Biochemist: The target is the TonB protein from Alteromonadales, possibly just one domain of it: MRRILFLTSALALSACNSTSVVQDSGIQPIDFVGDKNALEKMWIVSKNDYPIYPTDAARRGISGCVDFSFVIDSEGKAQNIQVIKAIPDSTFISSATKSLKKFRWQPTKSNDERQPAITTLQLDFSTTPVMKVAECIAGDA

The starting design is a 70-residue minibinder: QPELSEEELEALNERFQEIEEENEENAEEAAEEIERLLRGYPGVEIAYFRQRDQGKWLPIPYGRPPADAQ

The predicted pose of the binder on its target:
């Protein structure tokens, strides 16, 4: 049994990556949507931004959220920003988008090539330190 | 001028980052210090912001002080 398994393993090794596949697709973003742990192995936030709460929304007691899809580019900046959810309506879109554009990421040691990444980020706005807007609660995004 | 200017917000963001670095292991203390900073601006009100997946609620400003209160 061991000698048969050894021969099978040797055949598998002959098909291995002896010519390490250097992906010319380093320009192509890798999709990390739904896998924040894998994203964090490649990119870490190096600069946050704290938006201003839209004054009319705050005075009217309106809370909400904006969920984005975007690319972390090789410079660690958000590109191709798309709103995938905005609650309520466009109320928070401008403030949230301005904030996201000021975020910065730095590559980790595992990402010396600065591989671009597709990810999502939901930004929450609330008049109290609790999210009560059902459409903004996780699992219903 | 009913809202904070971009220059005022940039200065506040730099101060917020310093507060967070000073309190890396204590997010509640960072949030309390940010709230104290904002309450030093009469007429600036406080609401809350977070990144849903990772963050605690952080106080952020709206409004601005009346000109004669500065």
């Amino acid at each position: 049994m061991r000698r048969i398994l050894f021969l099978t393993s040797a055949l598998a090794l002959s098909a291995c990556n002896s010519t390490s596949v250097v992906q010319d697709s380093g320009i192509q973003p890798i999709d990390f949507v739904g896998d924040k742990n894998a994203l964090e192995k490649m990119w870490i936030v190096s600069k946050n931004d704290y938006p201003i709460y839209p004054t009319d929304a705050a005075r009217r007691g309106i809370s909400g959220c904006v969920d984005f899809s975007f690319v972390i580019d090789s410079e660690g900046k958000a590109q191709n920003i798309q709103v995938i959810k905005a609650i309520p309506d466009s109320t928070f879109i401008s403030s949230a988008t301005k904030s996201l554009k000021k975020f910065r990421w730095q590559p980790t040691k595992s990402n010396d090539e600065r591989q671009p990444a597709i990810t999502t980020l939901q930004l929450d706005f609330s008049t109290t330190p609790v999210m009560k807007v059902a459409e903004c609660i996780a699992g219903d995004a | 001028q009913p809202e904070l200017s971009e220059e005022e917000l940039e200065a506040l963001n730099e101060r917020f980052q310093e507060i967070e670095e000073e309190n890396e292991e204590n997010a509640e203390e960072a949030a309390e210090e940010i709230e104290r900073l904002l309450r030093g601006y009469p007429g600036v009100e406080i609401a809350y912001f977070r990144q849903r997946d990772q963050g605690k609620w952080l106080p952020i400003p709206y409004g601005r002080p009346p000109a004669d209160a500065q």

Where do they meet?

Structural biologist: The binder's first strand pairs with the target strand running from Gln122 to Ser126, while its first helix and second strand flank the target loop from Tyr50 to Tyr53. All structures and binding outcomes here are computational estimates, with nothing measured.

Biochemist: The first round makes the replacements E3L, F49R and W57Y.

Structural biologist: Computed binding goes down sharply, and the complex cannot be modelled reliably. Originally, binder Glu3 hydrogen-bonds to target Thr55, Trp57 covers target Pro129 to Met131, and Phe49 rests against target Pro51, Leu123 and Phe125. A charge in that greasy patch is plausibly costly, though any of the three could contribute.

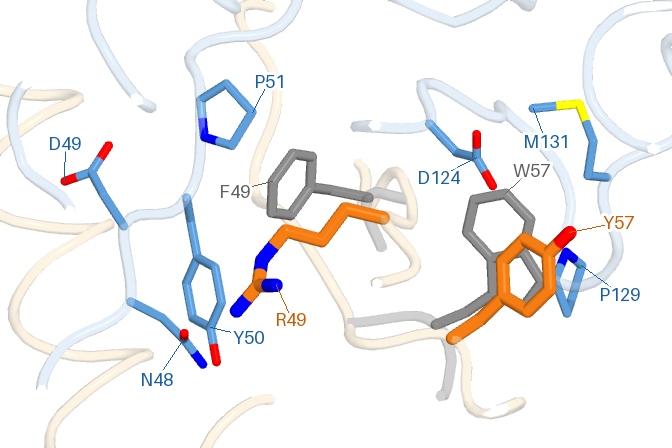
W57Y and F49R near target Pro51, Asp124 and Pro129, with old side chains gray, new ones orange and target residues blue. Only one of the repeated predictions is pictured each time, with dashes for its possible hydrogen bonds; the text goes by what most predictions agree on, which may be fewer bonds.

Biochemist: What about F49I, Q51T and R52F?

Structural biologist: Predicted binding is greatly reduced. On the binder's first strand, Ile49 loses target Leu123, and the short Thr51 only grazes target Phe103 and Leu121. Phe52 keeps the backbone bond to target Gln122 but lacks arginine's side-chain bond. The whole strand seems to fit less closely.

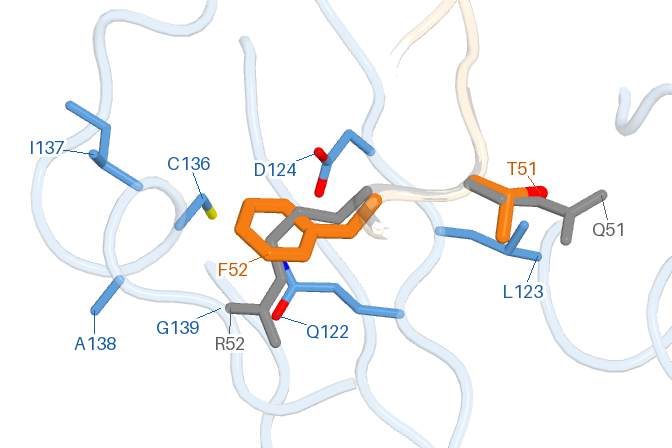
R52F and Q51T beside target Gln122, Leu123 and Asp124.

Biochemist: Next come E10V and R50N.

Structural biologist: The pair is predicted to be deleterious. Binder position 10 has no stable contact either way. Asn50 preserves the strand pairing but gives up arginine's salt bridge to target Asp124, the likelier cause.

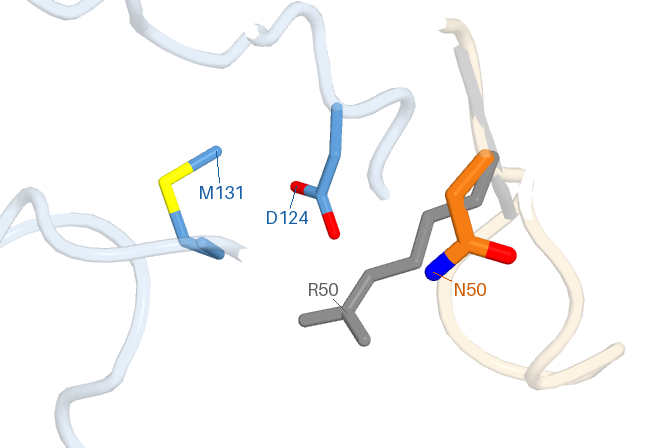
R50N with target Asp124 and Met131.

Biochemist: And N13Y, R50Y and Y62M?

Structural biologist: Computed binding goes down steeply, and the binder shifts position. Its Tyr50 lies against target Asp124 without a complementary charge. In the helix, Tyr13 bonds to the backbone of target Pro51 instead of Tyr50, while Met62 trades target Thr55 for Thr127. The effects can't be separated.

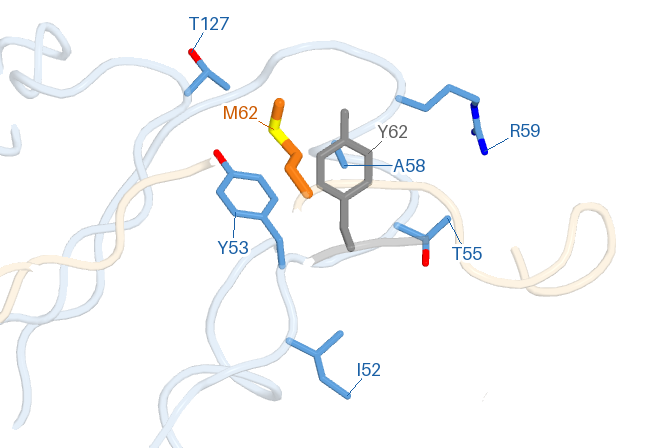
Y62M among target Tyr53, Thr55, Ala58 and Thr127.

Biochemist: How do E18A, F49Y and P61A fare?

Structural biologist: They are predicted to be neutral, so the start remains the best design so far. Binder position 18 lies outside the interface, and Tyr49 still meets target Pro51 and Leu123. Ala61 loses proline's backbone bond to target Tyr53, which appears dispensable in this combination.

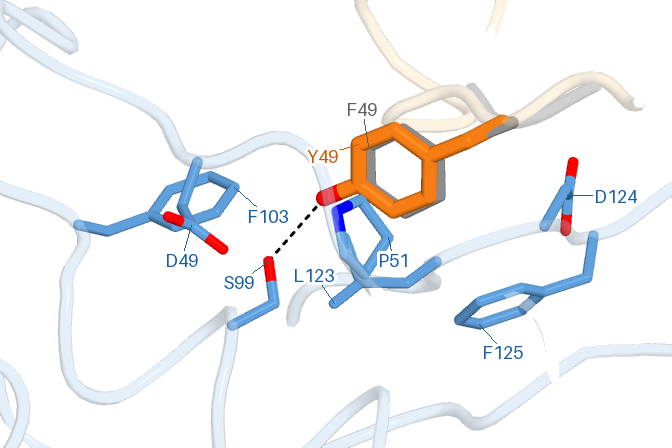
F49Y near target Pro51, Leu123 and Phe125.

Biochemist: Then L9K, F16H and R50D?

Structural biologist: Predicted binding is severely reduced, with no trustworthy placement of the binder. Its helix residues Leu9 and Phe16 normally give target Ile52 and Tyr50 nonpolar partners, and both become more polar. Binder Asp50 would also face target Asp124, presumably turning attraction into repulsion.

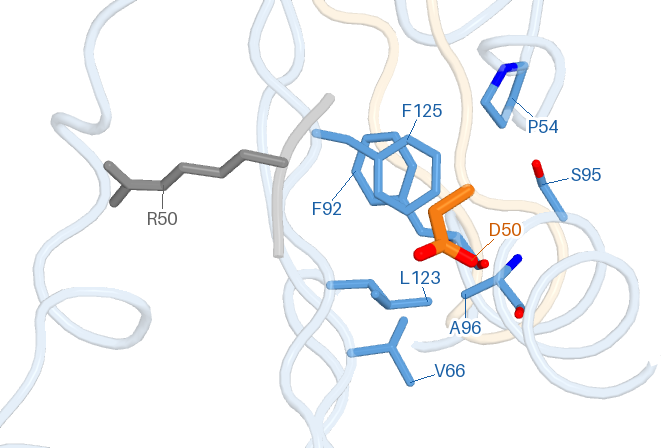
R50D laid onto the earlier design's pose, with target Leu123 and Phe125 among the residues drawn.

Biochemist: What happens with L4I and E6M, near the N-terminus?

Structural biologist: Predicted binding is essentially unchanged. Binder Ile4 only brushes target Ile52, where leucine sat snugly, and Met6 drops glutamate's faint contact with target Lys98 and Lys102. These peripheral contacts seem to matter little.

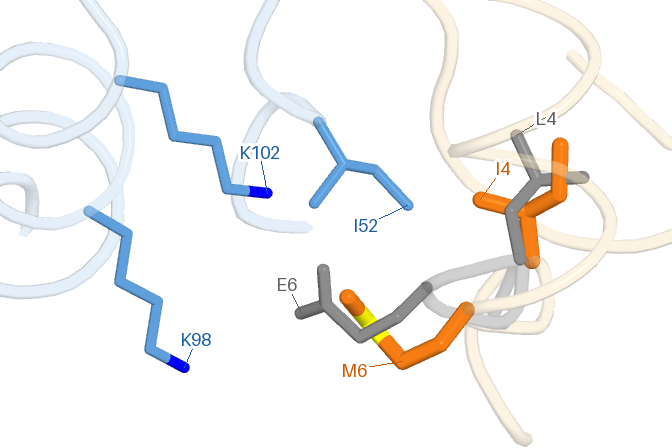
E6M and L4I with target Ile52, Lys98 and Lys102.

Biochemist: Now Q51I and L58I.

Structural biologist: Computed binding goes up, making this the best design so far. Binder Gln51 hydrogen-bonded to target Asn48 while lying among target Phe103, Leu121 and Leu123. Isoleucine keeps those neighbours without the bond, and a nonpolar, strand-favoring side chain probably suits them better. Ile58 touches target Tyr50 as leucine did, and binder Gln17 now bonds to target Asn48. Both replacements carry forward, and neither can claim sole credit.

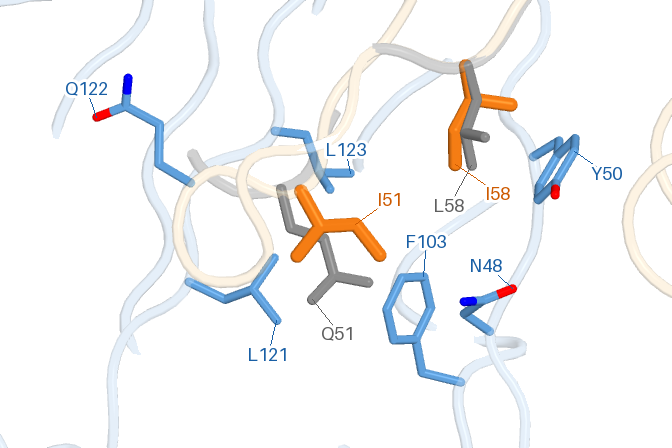
Q51I and L58I with target Asn48, Tyr50, Phe103, Leu121 and Leu123.

Biochemist: On that new background, what do N13Q and D53E do?

Structural biologist: They are predicted to be deleterious. Each lengthens a binder side chain by one carbon. Gln13 keeps the bond to the target's Tyr50 backbone and adds contact with its Pro51, while Glu53 keeps the salt bridge to target Lys36. The contacts don't explain the decline.

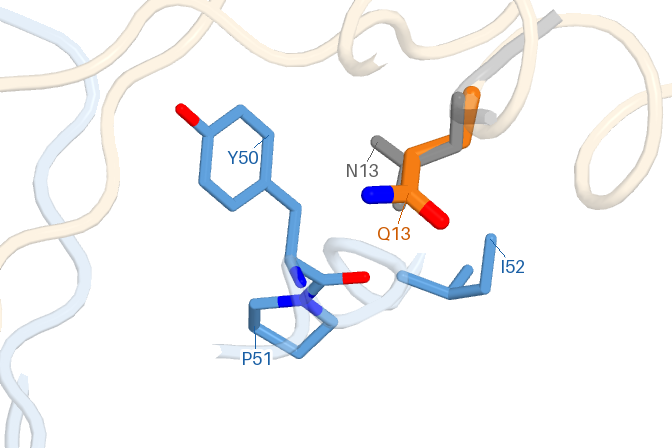
N13Q beside target Tyr50, Pro51 and Ile52.

Biochemist: And Y48N with R52L?

Structural biologist: Computed binding goes far down, and no dependable complex emerges. In the best design so far, binder Tyr48 lies along target Thr127 to Pro129, while Arg52 bonds to target Gln122, Cys136 and Asp140. Stripping large side chains from both ends of the paired strand may leave too little to anchor it.

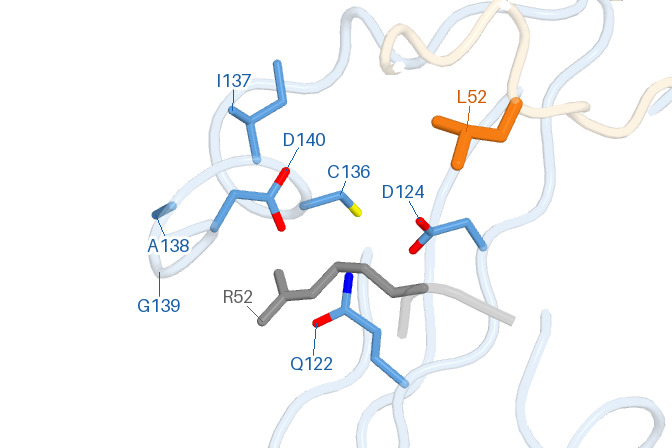
R52L laid onto the earlier design's pose, near target Gln122, Cys136 and Asp140.

Biochemist: What about R50K and G63H?

Structural biologist: These are predicted to be neutral. Binder Lys50 retains only the backbone bond to target Asp124, whose salt bridge passes to binder Arg52. Keeping a positive charge nearby may be enough. His63, like glycine, merely skims target Thr55 and Arg59.

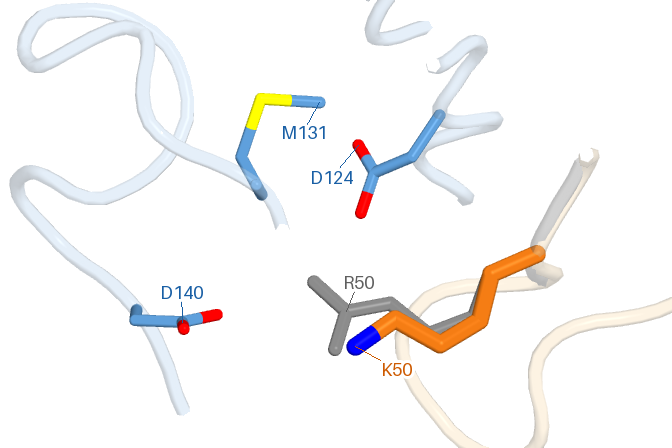
R50K with target Asp124, Met131 and Asp140.

Biochemist: The next round pairs E20L with R52L.

Structural biologist: Predicted binding is reduced. In the binder's helix, Leu20 loses glutamate's contact with target Tyr50. Leu52 still pairs with target Gln122 but forfeits the side-chain bonds to that residue, Cys136 and Asp140. Tyr48 is retained and the decline is milder than with Y48N, suggesting that the binder's tyrosine matters.

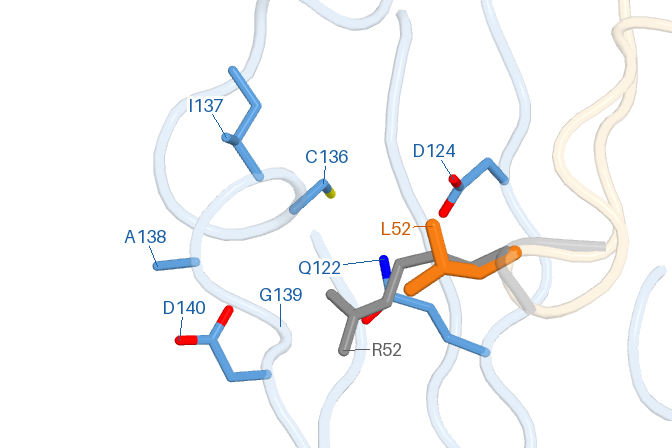
R52L near target Gln122, Cys136 and Asp140.

Biochemist: And E20Q with F49Y?

Structural biologist: Predicted binding is about unchanged. Binder Gln20 loosens from target Tyr50, while Tyr49 keeps target Tyr50 and Pro51 and adds Leu123. Binder Arg52 also loses target Cys136 and Asp140, so those particular contacts look optional.

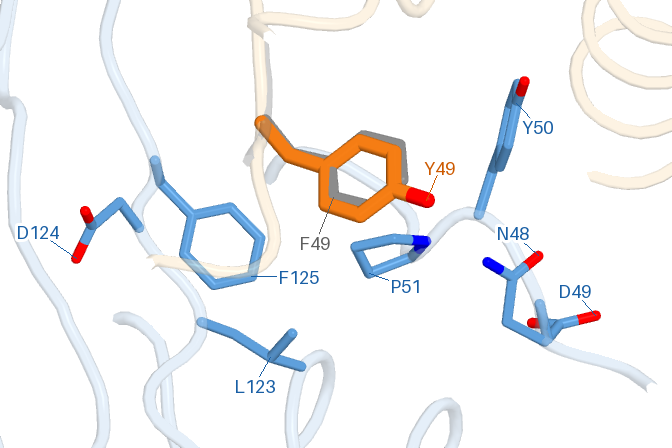
F49Y among target Tyr50, Pro51 and Leu123.

Biochemist: How about F16T, R50A and Y62F?

Structural biologist: That set is predicted to be strongly deleterious. Binder position 16 stays marginal, and Phe62 keeps target Ala58 while adding Arg59. The clearest loss is binder Arg50's side-chain hold on target Asp124. Binder Arg52 again takes over the salt bridge, so that substitute alone seems insufficient.

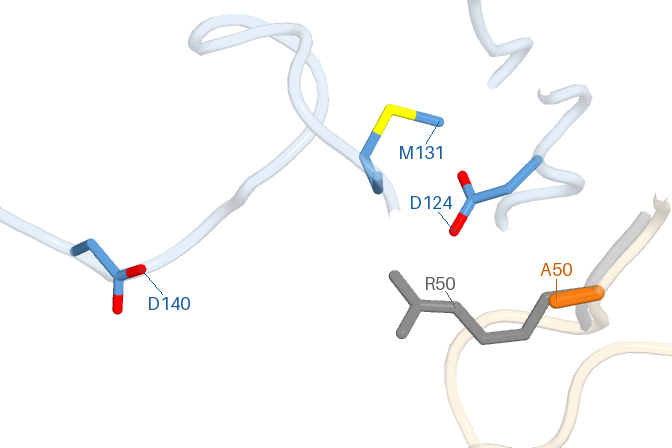
R50A with target Asp124, Met131 and Asp140.

Biochemist: Next are Y48W, F49Y and W57M.

Structural biologist: Computed binding goes down. Binder Trp48 keeps much of tyrosine's footprint, and Tyr49 has been tolerated before. Suspicion falls on Met57, which touches only target Pro129. Tryptophan's broad ring also covered target Asp124, Ser126, Val130 and Met131 and hydrogen-bonded to the Pro129 backbone.

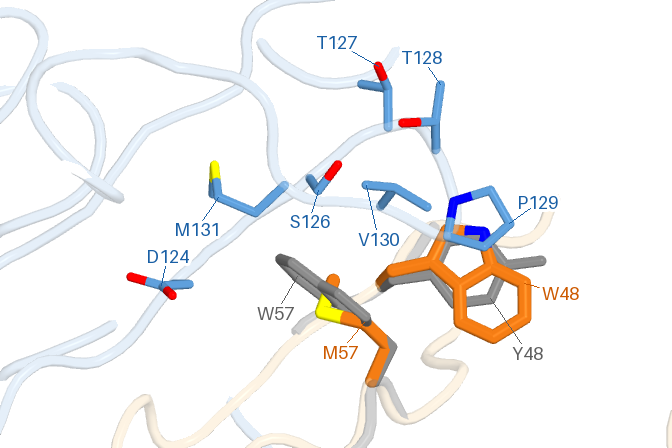
Y48W and W57M along target Ser126 to Met131.

Biochemist: What comes of A31E, F49V and G63N?

Structural biologist: Predicted binding is improved, and all three carry into a new best design so far. Binder Val49 keeps target Pro51 and exchanges Tyr50 for Phe125. Asn63 makes a backbone hydrogen bond to target Arg59, which glycine scarcely reached, and Glu31 stays away from the target. Binder Ile51 also gains target Tyr50, so the strands may settle more closely, but no single replacement is isolated.

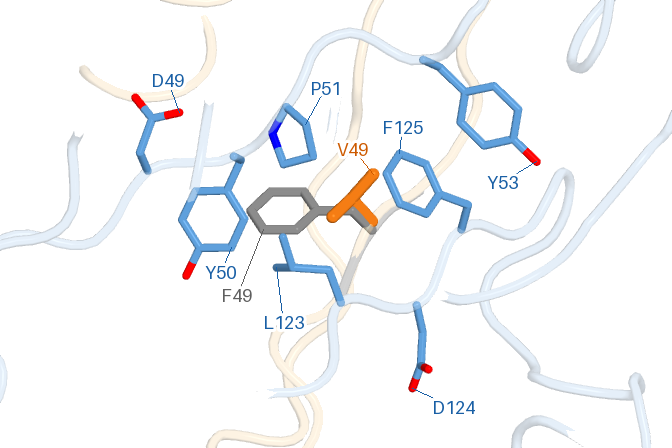
F49V with target Tyr50, Pro51 and Phe125.

Biochemist: From there, R52F, W57I and Y62L?

Structural biologist: Predicted binding is heavily reduced. Binder Phe52 keeps arginine's contacts with target Gln122, and Leu62 swaps target Arg59 for Tyr53. Ile57, however, hardly reaches target Pro129, abandoning the surface tryptophan covered. That is probably the main cost.

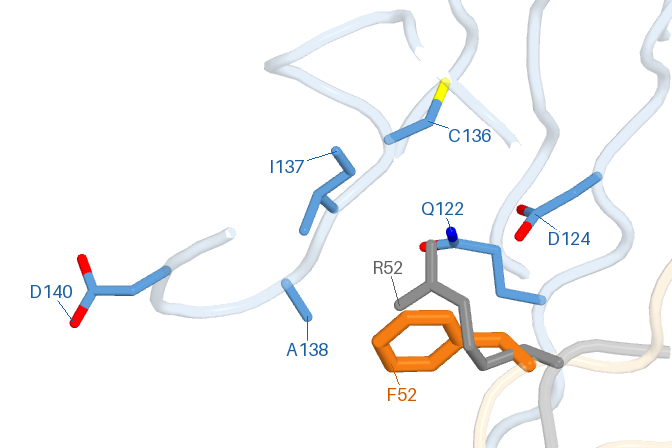
R52F near target Gln122, Asp124 and Asp140.

Biochemist: And E10L, D53M and I60L?

Structural biologist: Computed binding goes down a long way. Binder Leu10 still touches target Ile52, but Met53 cannot form aspartate's salt bridge to target Lys36. On the second strand, Leu60 slides from target Ile52 toward Tyr50 while keeping Tyr53. Lost charge pairing and altered fit could both contribute.

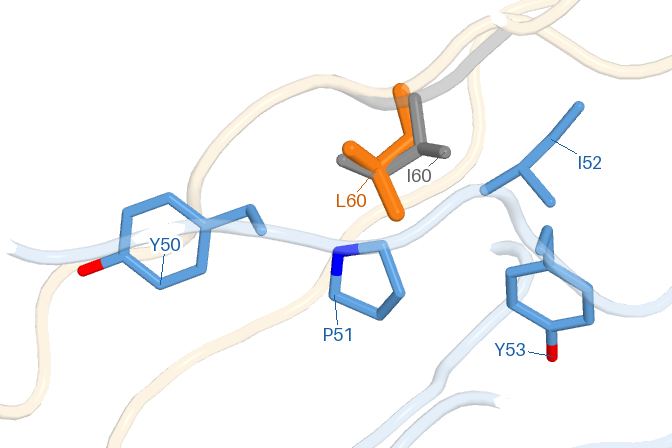
I60L beside target Tyr50 to Tyr53.

Biochemist: What about E10G and Q17W?

Structural biologist: They are predicted to be highly deleterious. Binder Gly10 loses target Ile52 and may weaken the helix. Trp17 still touches target Tyr50 but lacks glutamine's bond to its backbone, and binder Asn13 loses its own bond there too. The helix appears to lose its polar hold on the loop.

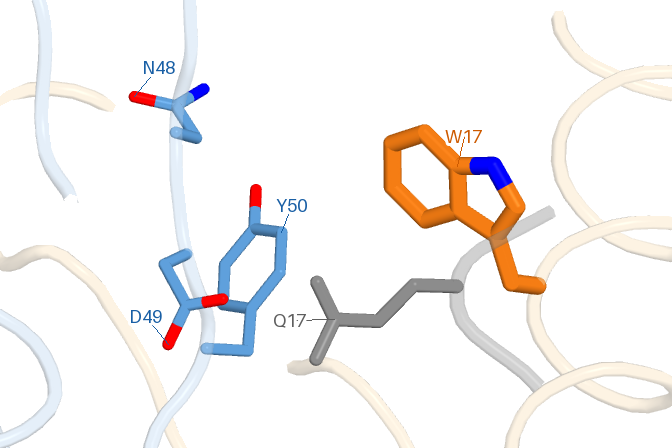
Q17W near target Asn48, Asp49 and Tyr50.

Biochemist: Which design comes out best overall?

Structural biologist: The one carrying A31E, F49V, Q51I, L58I and G63N. Its interface is confidently modelled, and its predicted binding is greatly improved over the start.

Its sequence is: QPELSEEELEALNERFQEIEEENEENAEEAEEEIERLLRGYPGVEIAYVRIRDQGKWIPIPYNRPPADAQ

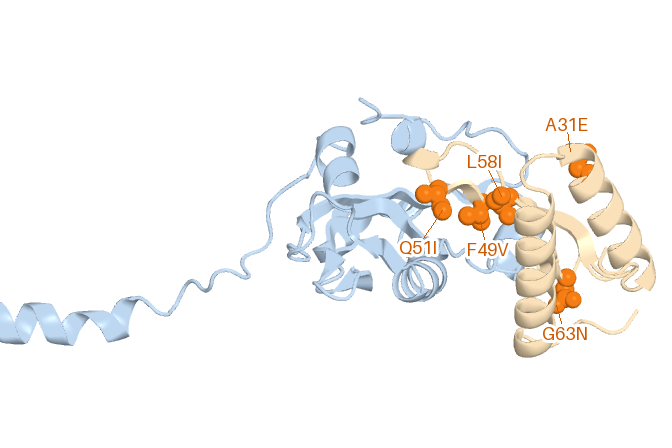
The whole final complex, with the target pale blue, the binder pale orange and side chains that differ from the start as orange spheres.

Biochemist: So what does this target want from a binder?

Structural biologist: The predictions favor a strand whose backbone at binder positions 48, 50 and 52 pairs with target Ser126, Asp124 and Gln122. They favor an aromatic at 48, a positive charge at 50 facing target Asp124, and arginine at 52. Between these, nonpolar Val49 meets target Pro51 and Phe125, and Ile51 meets target Phe103 and Leu121. Aromatics also serve at 49, though the variant with isoleucine there fares poorly.

Beyond the strand, they favor binder Trp57 across target Pro129 to Met131 and Asp53 opposite target Lys36. The target's Tyr50 loop suits nonpolar partners such as binder Ile58 and Ile60, with Asn13 and Gln17 bonding to its backbone. Binder Tyr62 and Asn63 meet the target helix at Arg59.

Since the replacements come in groups, each preference is an inference. Still, the predictions argue against removing or reversing the charge at binder position 50, putting a charge at 49, shrinking Tyr48 or Trp57, and trading the polar residues at 17, 52 and 53 for greasy ones.